A minibinder against the sugar-specific transcriptional regulator TrmB

The chemical problem at this site was to cover a mixed surface. Along one helix of TrmB, hydrophobic side chains lay among polar amides, and the neighboring strands and loops carried both acids and bases. A binder had to bury the oily parts without stranding polar groups away from water. No binding was measured: all structures and outcomes below were computed predictions.

The target, possibly a single domain of TrmB: MGSEVFQKVIRQNEVLISLLGRIAFTEDKVREIVTKNKRVDLRVKYIEGYNACDGNKTITEIAKIIGVDTSTASPIFNDWEDIGIIYESHKKGTRARYYRKIFPI

The starting binder: RRRRRRRRRRDEDEDEDEELRAIYRRARRVERRERRFLHRHEDDDDEEAEAELFEFQLELRGLLYEMLRLKARRRRRQ

The two are predicted to dock like this:
Amino acid sequence: MGSEVFQKVIRQNEVLISLLGRIAFTEDKVREIVTKNKRVDLRVKYIEGYNACDGNKTITEIAKIIGVDTSTASPIFNDWEDIGIIYESHKKGTRARYYRKIFPI
Amino acid sequence: RRRRRRRRRRDEDEDEDEELRAIYRRARRVERRERRFLHRHEDDDDEEAEAELFEFQLELRGLLYEMLRLKARRRRRQ
């Protein structure tokens, strides 16, 4: 259990990351990144998968939404995290990794 | 090669987009340092840990200021 201040600063830093992302990216740019090099018929599913990143779903759950296996989704999520359009949500007491989008598209 | 259109504003927009991306890459490095710090201090939340966590926030706030200043400069030129 962290102190009240410690947890508040963590949450504030997450908000700052989201704000920085909103300045660095437009909705059109994020949509381009999410759909880049994807077949036209899969683009909507990748958008749905990205928008499902609400801090409460694992890569496996998002892969199911997209309709690909986890081994296909994992390198894509690594790219999205490196670009910065998703970030890891800090969750106490779990090893599972959850991801949150910087903003919906 | 010939330019078909006057593209002065596009070149300036590309330069500014590159500046935004550079600032954002710095912010991602701060985020990764904070994530590593949180992993090391999951059970330690004393005053020293709180102070270090706040220093990450100060870095992020500084980068936000840099981005907002760049965005304000861009609006004045439009």

The binder had 78 residues and met the target with two helices and their connecting loop. Each mutant was built from, and compared with, the best design so far, called the reference. Substitutions always refer to the binder.

Mutant 1. Y to E at position 24, L to V at 38 and L to F at 53 lowered predicted binding. The binder's Y24 had covered target L20, G21, A24, F25 and G84 and hydrogen-bonded to the G84 backbone; glutamate touched only A24. Binder V38 lost target F6, while binder F53 lost target V9 and I10. All three positions gave up hydrophobic contact, so the cost may have been shared.

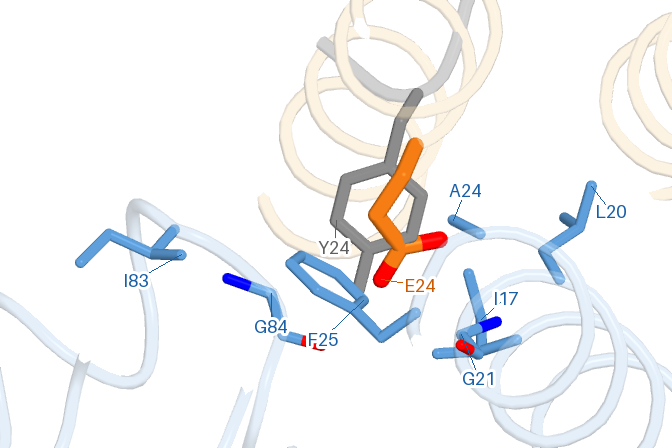
Y to E at position 24 near target L20, A24, F25 and G84, with the old side chain gray, the new one orange and target residues blue. Each close-up shows one of several predicted models, with close polar atoms joined by dashes; the description keeps to bonds found in a majority of the models.

Mutant 2. For E to N at position 31, E to K at 34 and L to G at 60, the predicted verdict was greatly reduced binding. The complex could not be modelled confidently. In the reference, binder E31 had touched target I17, E34 had hydrogen-bonded to target N13, and L60 had covered target N13, L16 and I17. Glycine plausibly removed that cover and weakened its own helix.

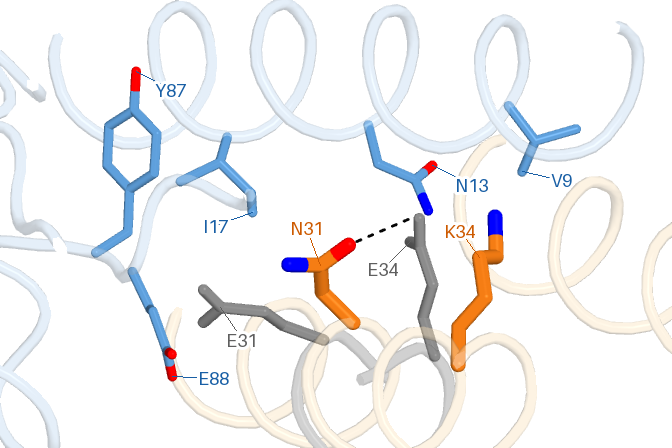
E to K at position 34 and E to N at 31, near target N13, I17 and Y87.

Mutant 3. With R to K at position 28 and L to R at 68, the binder was expected to bind about as before. Its R28 had only grazed target E81 and G84, whereas lysine rested against G84 and hydrogen-bonded to the target's I86 backbone. Position 68 lost a faint contact with target I23. These seemed to be minor adjustments, and the reference stayed.

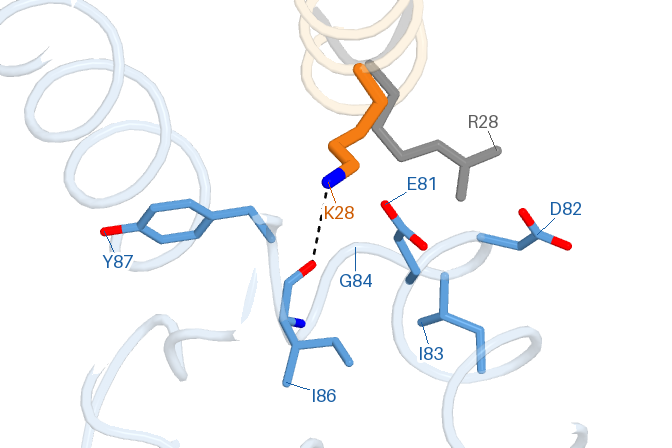
R to K at position 28, near target E81, G84 and I86.

Mutant 4. R to N at position 32, L to F at 38 and Q to M at 57 sent predicted binding down. Binder position 32 lost its salt bridge to target D82. Methionine barely reached target Q12 and N13, to which the binder's Q57 had hydrogen-bonded. Binder F38 retained target F6 and I10, although the binder's F37 and D45 lost contacts. No single culprit could be identified.

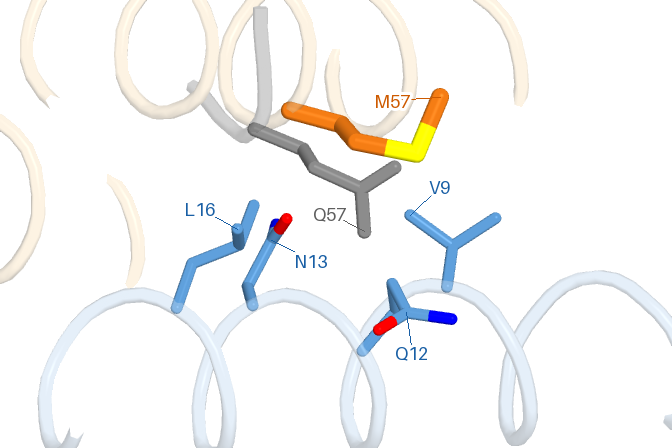
Q to M at position 57, near target Q12, N13 and L16.

Mutant 5. The computed verdict on Y to F at position 24, E to Y at 34 and F to R at 37 was reduced binding. Phenylalanine kept the tyrosine's packing but, lacking a hydroxyl, lost the hydrogen bond to target G84. Binder Y34 let go of target N13, and binder R37 of target F6. Any of these losses could have contributed.

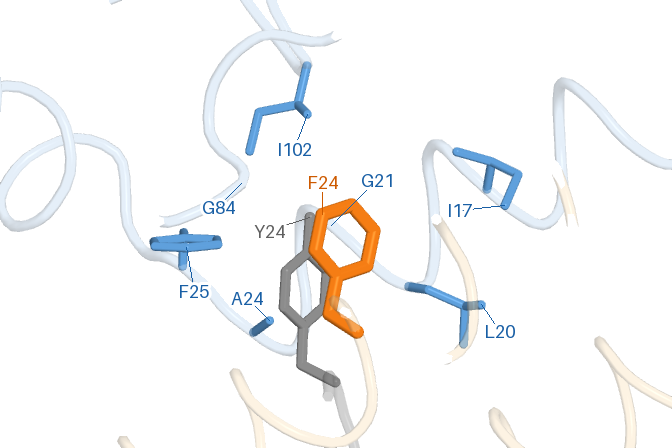
Y to F at position 24, near target L20, A24, F25 and G84.

Mutant 6. Given E to Y at position 34, E to M at 50 and Q to L at 57, the binder was predicted to bind much as before. Hydrogen bonds to target S3, Q12 and N13 disappeared, but binder M50 lay against target V5 and F6, and L57 against target Q12, N13 and L16. This time, binder Y34 touched target N13 and I17 and hydrogen-bonded to target E14. Gains apparently offset losses, and nothing was carried forward.

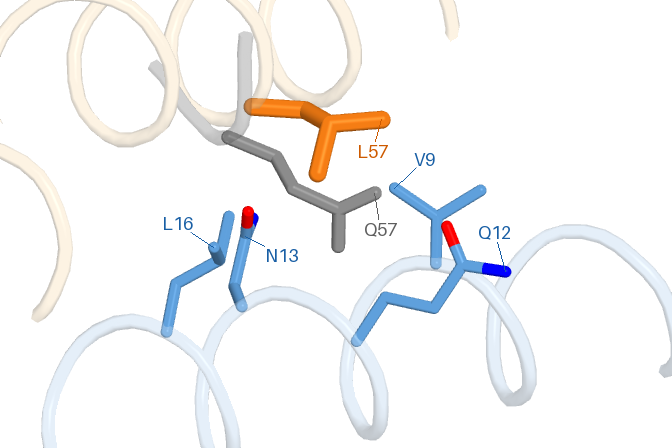
Q to L at position 57, near target Q12, N13 and L16.

Mutant 7. R to K at position 21, D to E at 45 and L to K at 64 raised predicted binding. The binder's D45 had contacted target G2, S3 and F6. The longer glutamate hydrogen-bonded to target S3 and Q7 and formed a salt bridge with target K92, a plausible source of the gain. Binder K64 still touched target L20, presumably through its hydrocarbon stem, and position 21 remained without a steady contact. All three substitutions entered the reference.

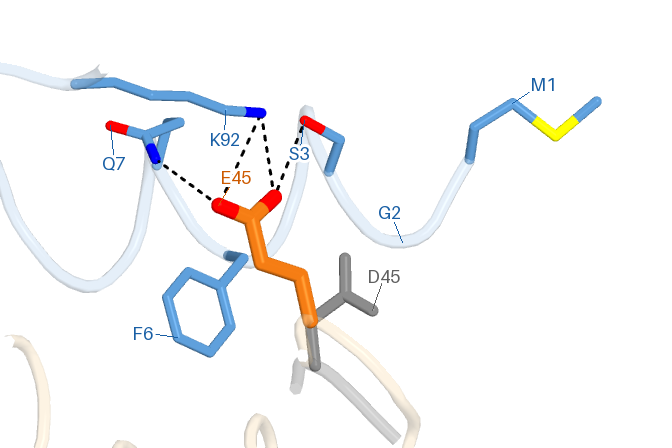
D to E at position 45, near target S3, F6, Q7 and K92.

Mutant 8. For R to F at position 28, E to M at 31 and E to A at 50, the prediction was essentially unchanged binding. In the new reference, binder R28 had hydrogen-bonded to the backbone of target G84 and I86; phenylalanine offered broader packing instead. Binder M31 added target N13 and Y87 to its contact with I17, while A50 kept target F6 but lost V5. The trade appeared even, so the reference stood.

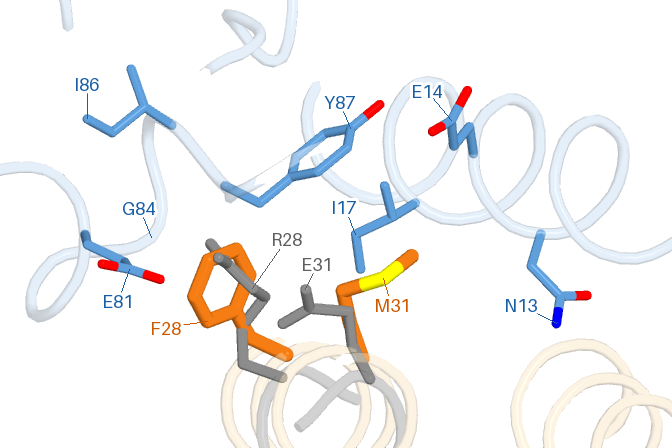
R to F at position 28 and E to M at 31, near target I17, G84, I86 and Y87.

Mutant 9. With D to N at position 17, R to L at 28 and Q to N at 57, the binder was expected to bind less readily. Leucine touched only target G84, losing the arginine's backbone hydrogen bonds. Binder N57 kept the hydrogen bonds to target Q12 and N13 but no longer lay against N13 and L16, suggesting that length mattered as well as the amide. Binder position 17 had no steady contact either way.

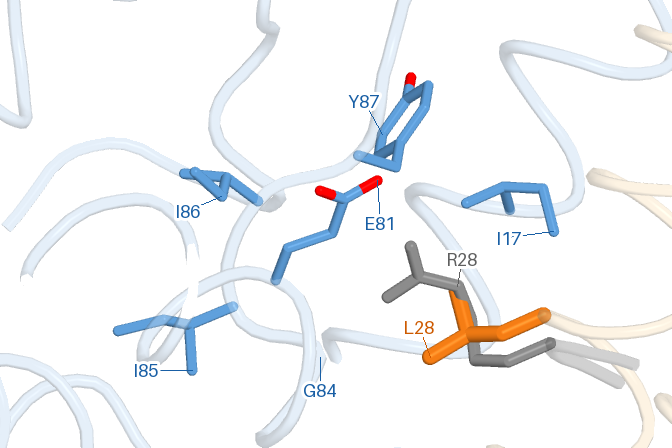
R to L at position 28, near target G84, I86 and Y87.

Mutant 10. E to T at position 34 and R to M at 74 brought predicted binding down. The binder's E34 had hydrogen-bonded to target N13, which the shorter threonine only brushed, and binder A49 and E50 lost target F6. Since neither residue at binder position 74 held the target, position 34 was the likelier cause.

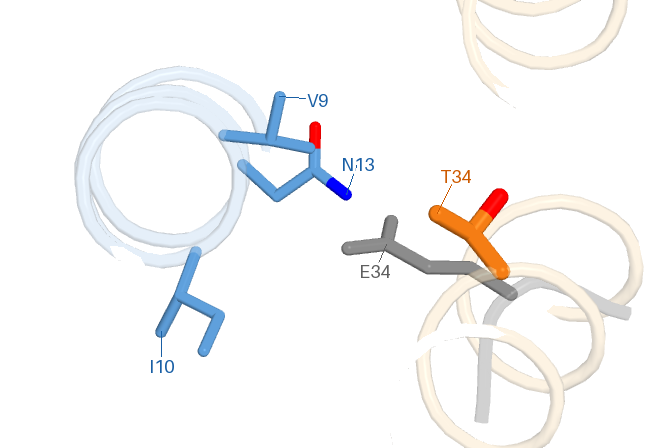
E to T at position 34, near target V9, I10 and N13.

Mutant 11. The modelled verdict on F to I at position 37, A to L at 49 and R to F at 61 was sharply reduced binding. Binder position 37 lost a marginal contact with target F6, and binder L53 lost target V9. Yet position 49 still touched target F6, and position 61 target L16. These small contact changes did not explain so large a drop.

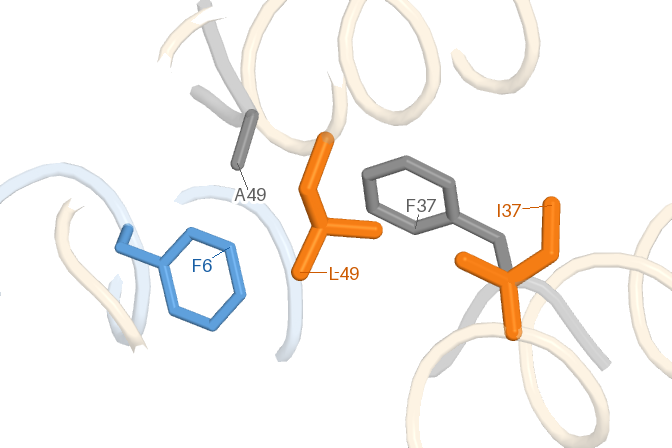
A to L at position 49 and F to I at 37, near target F6.

Mutant 12. Given R to L at position 35 and E to L at 50, the binder was predicted to bind more readily. Leucine at 35 gave up salt bridges to target E81 and E88 and settled against target E88 and H90. Leucine at 50 met target V5 and F6, as glutamate had, but without bringing a charge to that oily patch. Cheaper removal of water may have helped at either position. Both substitutions were carried forward.

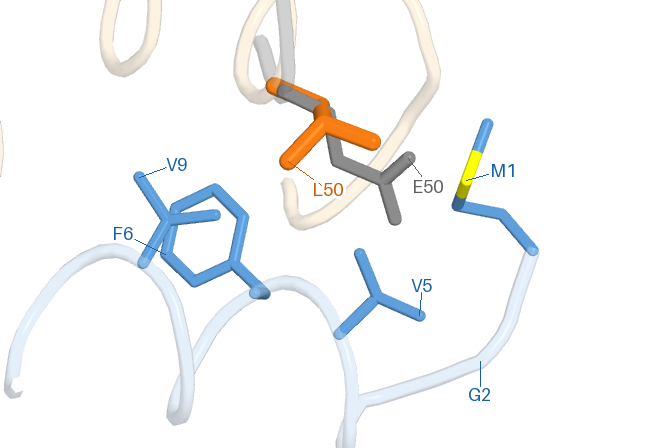
E to L at position 50, near target V5, F6 and V9.

Mutant 13. E to W at position 42, A to K at 49 and M to P at 67 cut predicted binding severely, leaving no reliable model of the complex. Binder E42 had touched target K92 and hydrogen-bonded to the G93 backbone, A49 had met target F6, and M67 had covered target L20, I23 and A24. Proline, which cannot donate a helical backbone hydrogen bond, was one suspect among the three.

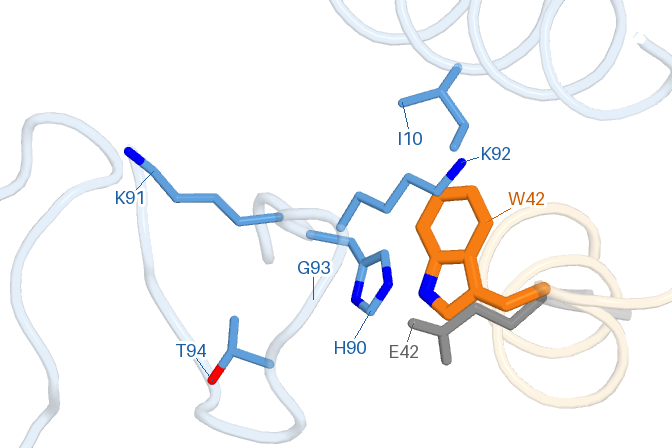
E to W at position 42, near target H90, K92 and G93.

Mutant 14. For L to N at position 35 and K to N at 64, the predicted verdict was much weaker binding. Binder N35 actually added hydrogen bonds to target E88 and H90, and N64 still touched target L20. However, binder E42 lost target K92 and G93, and M67 lost target A24. Asparagine offers little hydrophobic surface and suits helices poorly, which may have outweighed the new bonds.

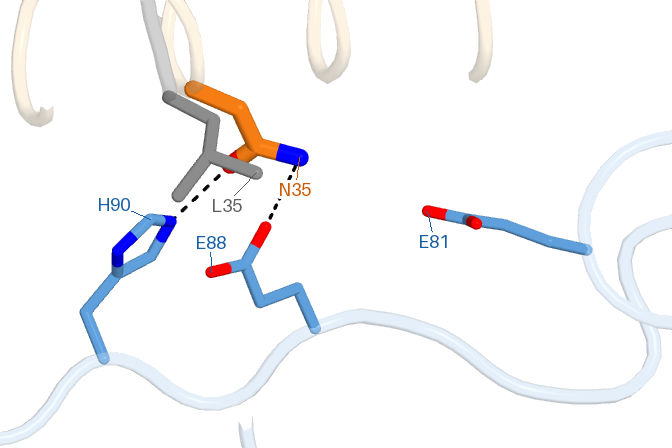
L to N at position 35, near target E81, E88 and H90.

Mutant 15. With E to Y at position 42, D to E at 46 and E to D at 47, the binder was expected to bind far less readily. Tyrosine only grazed target K92 and lost the hydrogen bond to target G93. Binder positions 46 and 47 had no steady contacts before or after, but binder E45 lost its links to target Q7 and K92, and L50 lost target F6. The binder's loop seemed to have been disturbed as a unit.

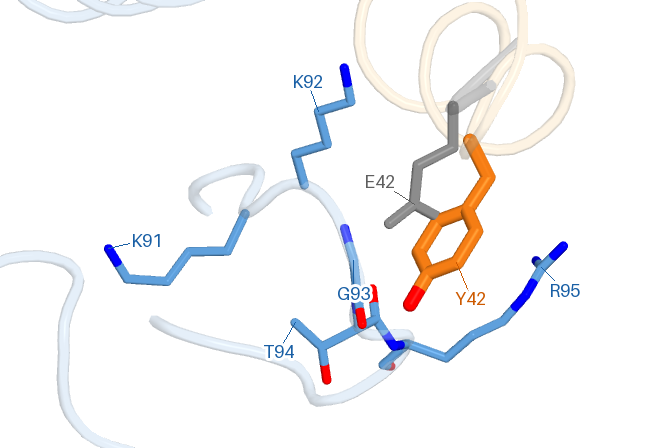
E to Y at position 42, near target K92, G93 and T94.

Mutant 16. Y to N at position 24, R to L at 28 and E to A at 31 moved predicted binding up. Asparagine lost most of the tyrosine's packing but kept target A24 and the hydrogen bond to target G84. Binder L28 gave up the arginine's backbone hydrogen bonds and lay against target G84 and Y87, while A31 traded target I17 for Y87. Binder R32 gained a salt bridge to target E88, despite approaching the like-charged target R97. Smaller side chains may have let the helix seat better, though L28 had also appeared in the weaker mutant 9. All three joined the reference.

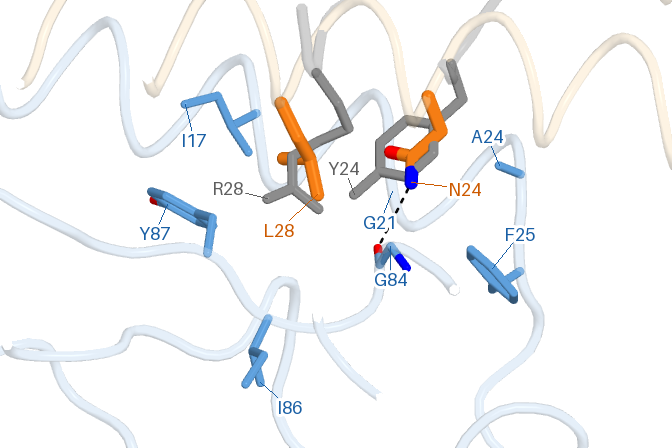
Y to N at position 24 and R to L at 28, near target A24, G84 and Y87.

Mutant 17. The computed verdict on F to Y at position 54, L to D at 60 and R to H at 61 was greatly reduced binding, with no trustworthy bound structure. Binder F54 had touched target V9, and R61 target L16. Aspartate at 60 would have put a charge where leucine had covered target L16 and I17, probably a costly exchange.

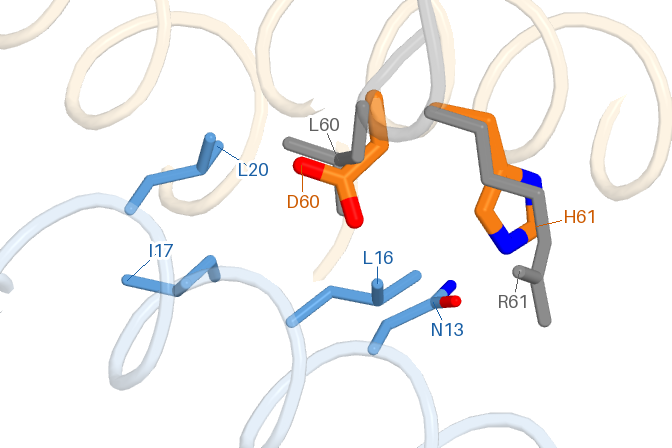
L to D at position 60 and R to H at 61, laid onto the earlier design's pose near target N13, L16 and I17.

Mutant 18. Given L to H at position 20, E to D at 34 and Q to E at 57, the binder was predicted to bind far less readily, and its placement was uncertain. Binder L20 had touched target A24, while E34 and Q57 had both hydrogen-bonded to target N13. Shortening one partner of N13 and removing the other's hydrogen-bond donor may have undone that arrangement.

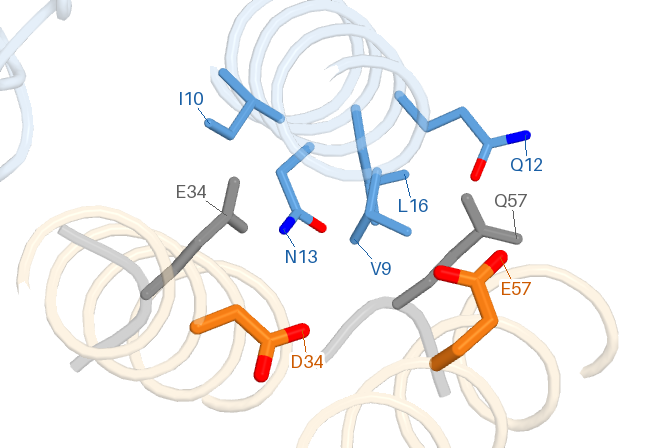
Q to E at position 57 and E to D at 34, near target Q12, N13 and L16.

Mutant 19. N to I at position 24 and L to K at 38 drove predicted binding steeply down. Isoleucine added packing against target L20, G21 and F25 but lost the hydrogen bond to target G84. Lysine kept target I10 and H90 but lost F6, and binder R32 lost its salt bridge to target E88. The added hydrophobic contact apparently could not compensate.

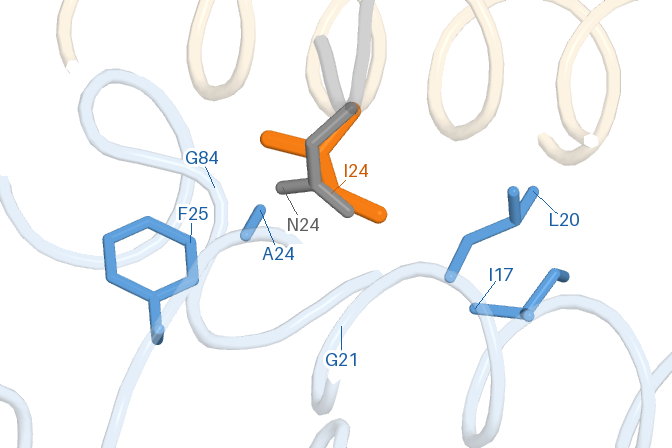
N to I at position 24, near target L20, A24, F25 and G84.

The best design was mutant 16, which accumulated the substitutions of mutants 7, 12 and 16. Its interface was modelled with confidence, and its predicted binding was far better than the starting binder's.

The final sequence: RRRRRRRRRRDEDEDEDEELKAINRRALRVARRELRFLHRHEDDEDEEALAELFEFQLELRGLKYEMLRLKARRRRRQ

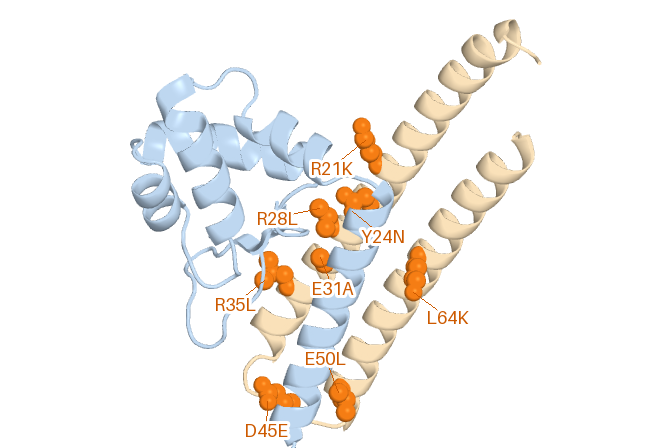
The whole final complex, with the target pale blue, the binder pale orange and side chains that differ from the start as orange spheres.

Although no substitution was tested alone, the predictions favored a hydrophobic seam with polar anchors. Leucines at binder positions 38, 50, 53 and 60, supported by a small A49, covered target V5, F6, V9, I10, L16 and I17. Binder K64 and M67 continued the seam over target L20 and I23. Toward the target's strands, the favored set was binder L28, A31 and L35, facing target Y87, E88 and H90, with binder R32 pairing with target E81 and E88.

Among the anchors, the predictions favored a side chain at binder position 24 that could hydrogen-bond to the target's G84 backbone, as tyrosine and asparagine did. They also favored glutamates at 42 and 45 beside target K92. Binder E34 and Q57 suited target N13, although tyrosine and leucine there were tolerated in one combination.

The predictions argued against combinations that replaced leucine at 38 or 60, enlarged position 49, shortened 34 or 57, put an aromatic ring at 42, or introduced glycine, proline or an acid at the helical seam positions tried. Extra hydrogen bonds or extra packing did not ensure a predicted gain when neighboring anchors were lost.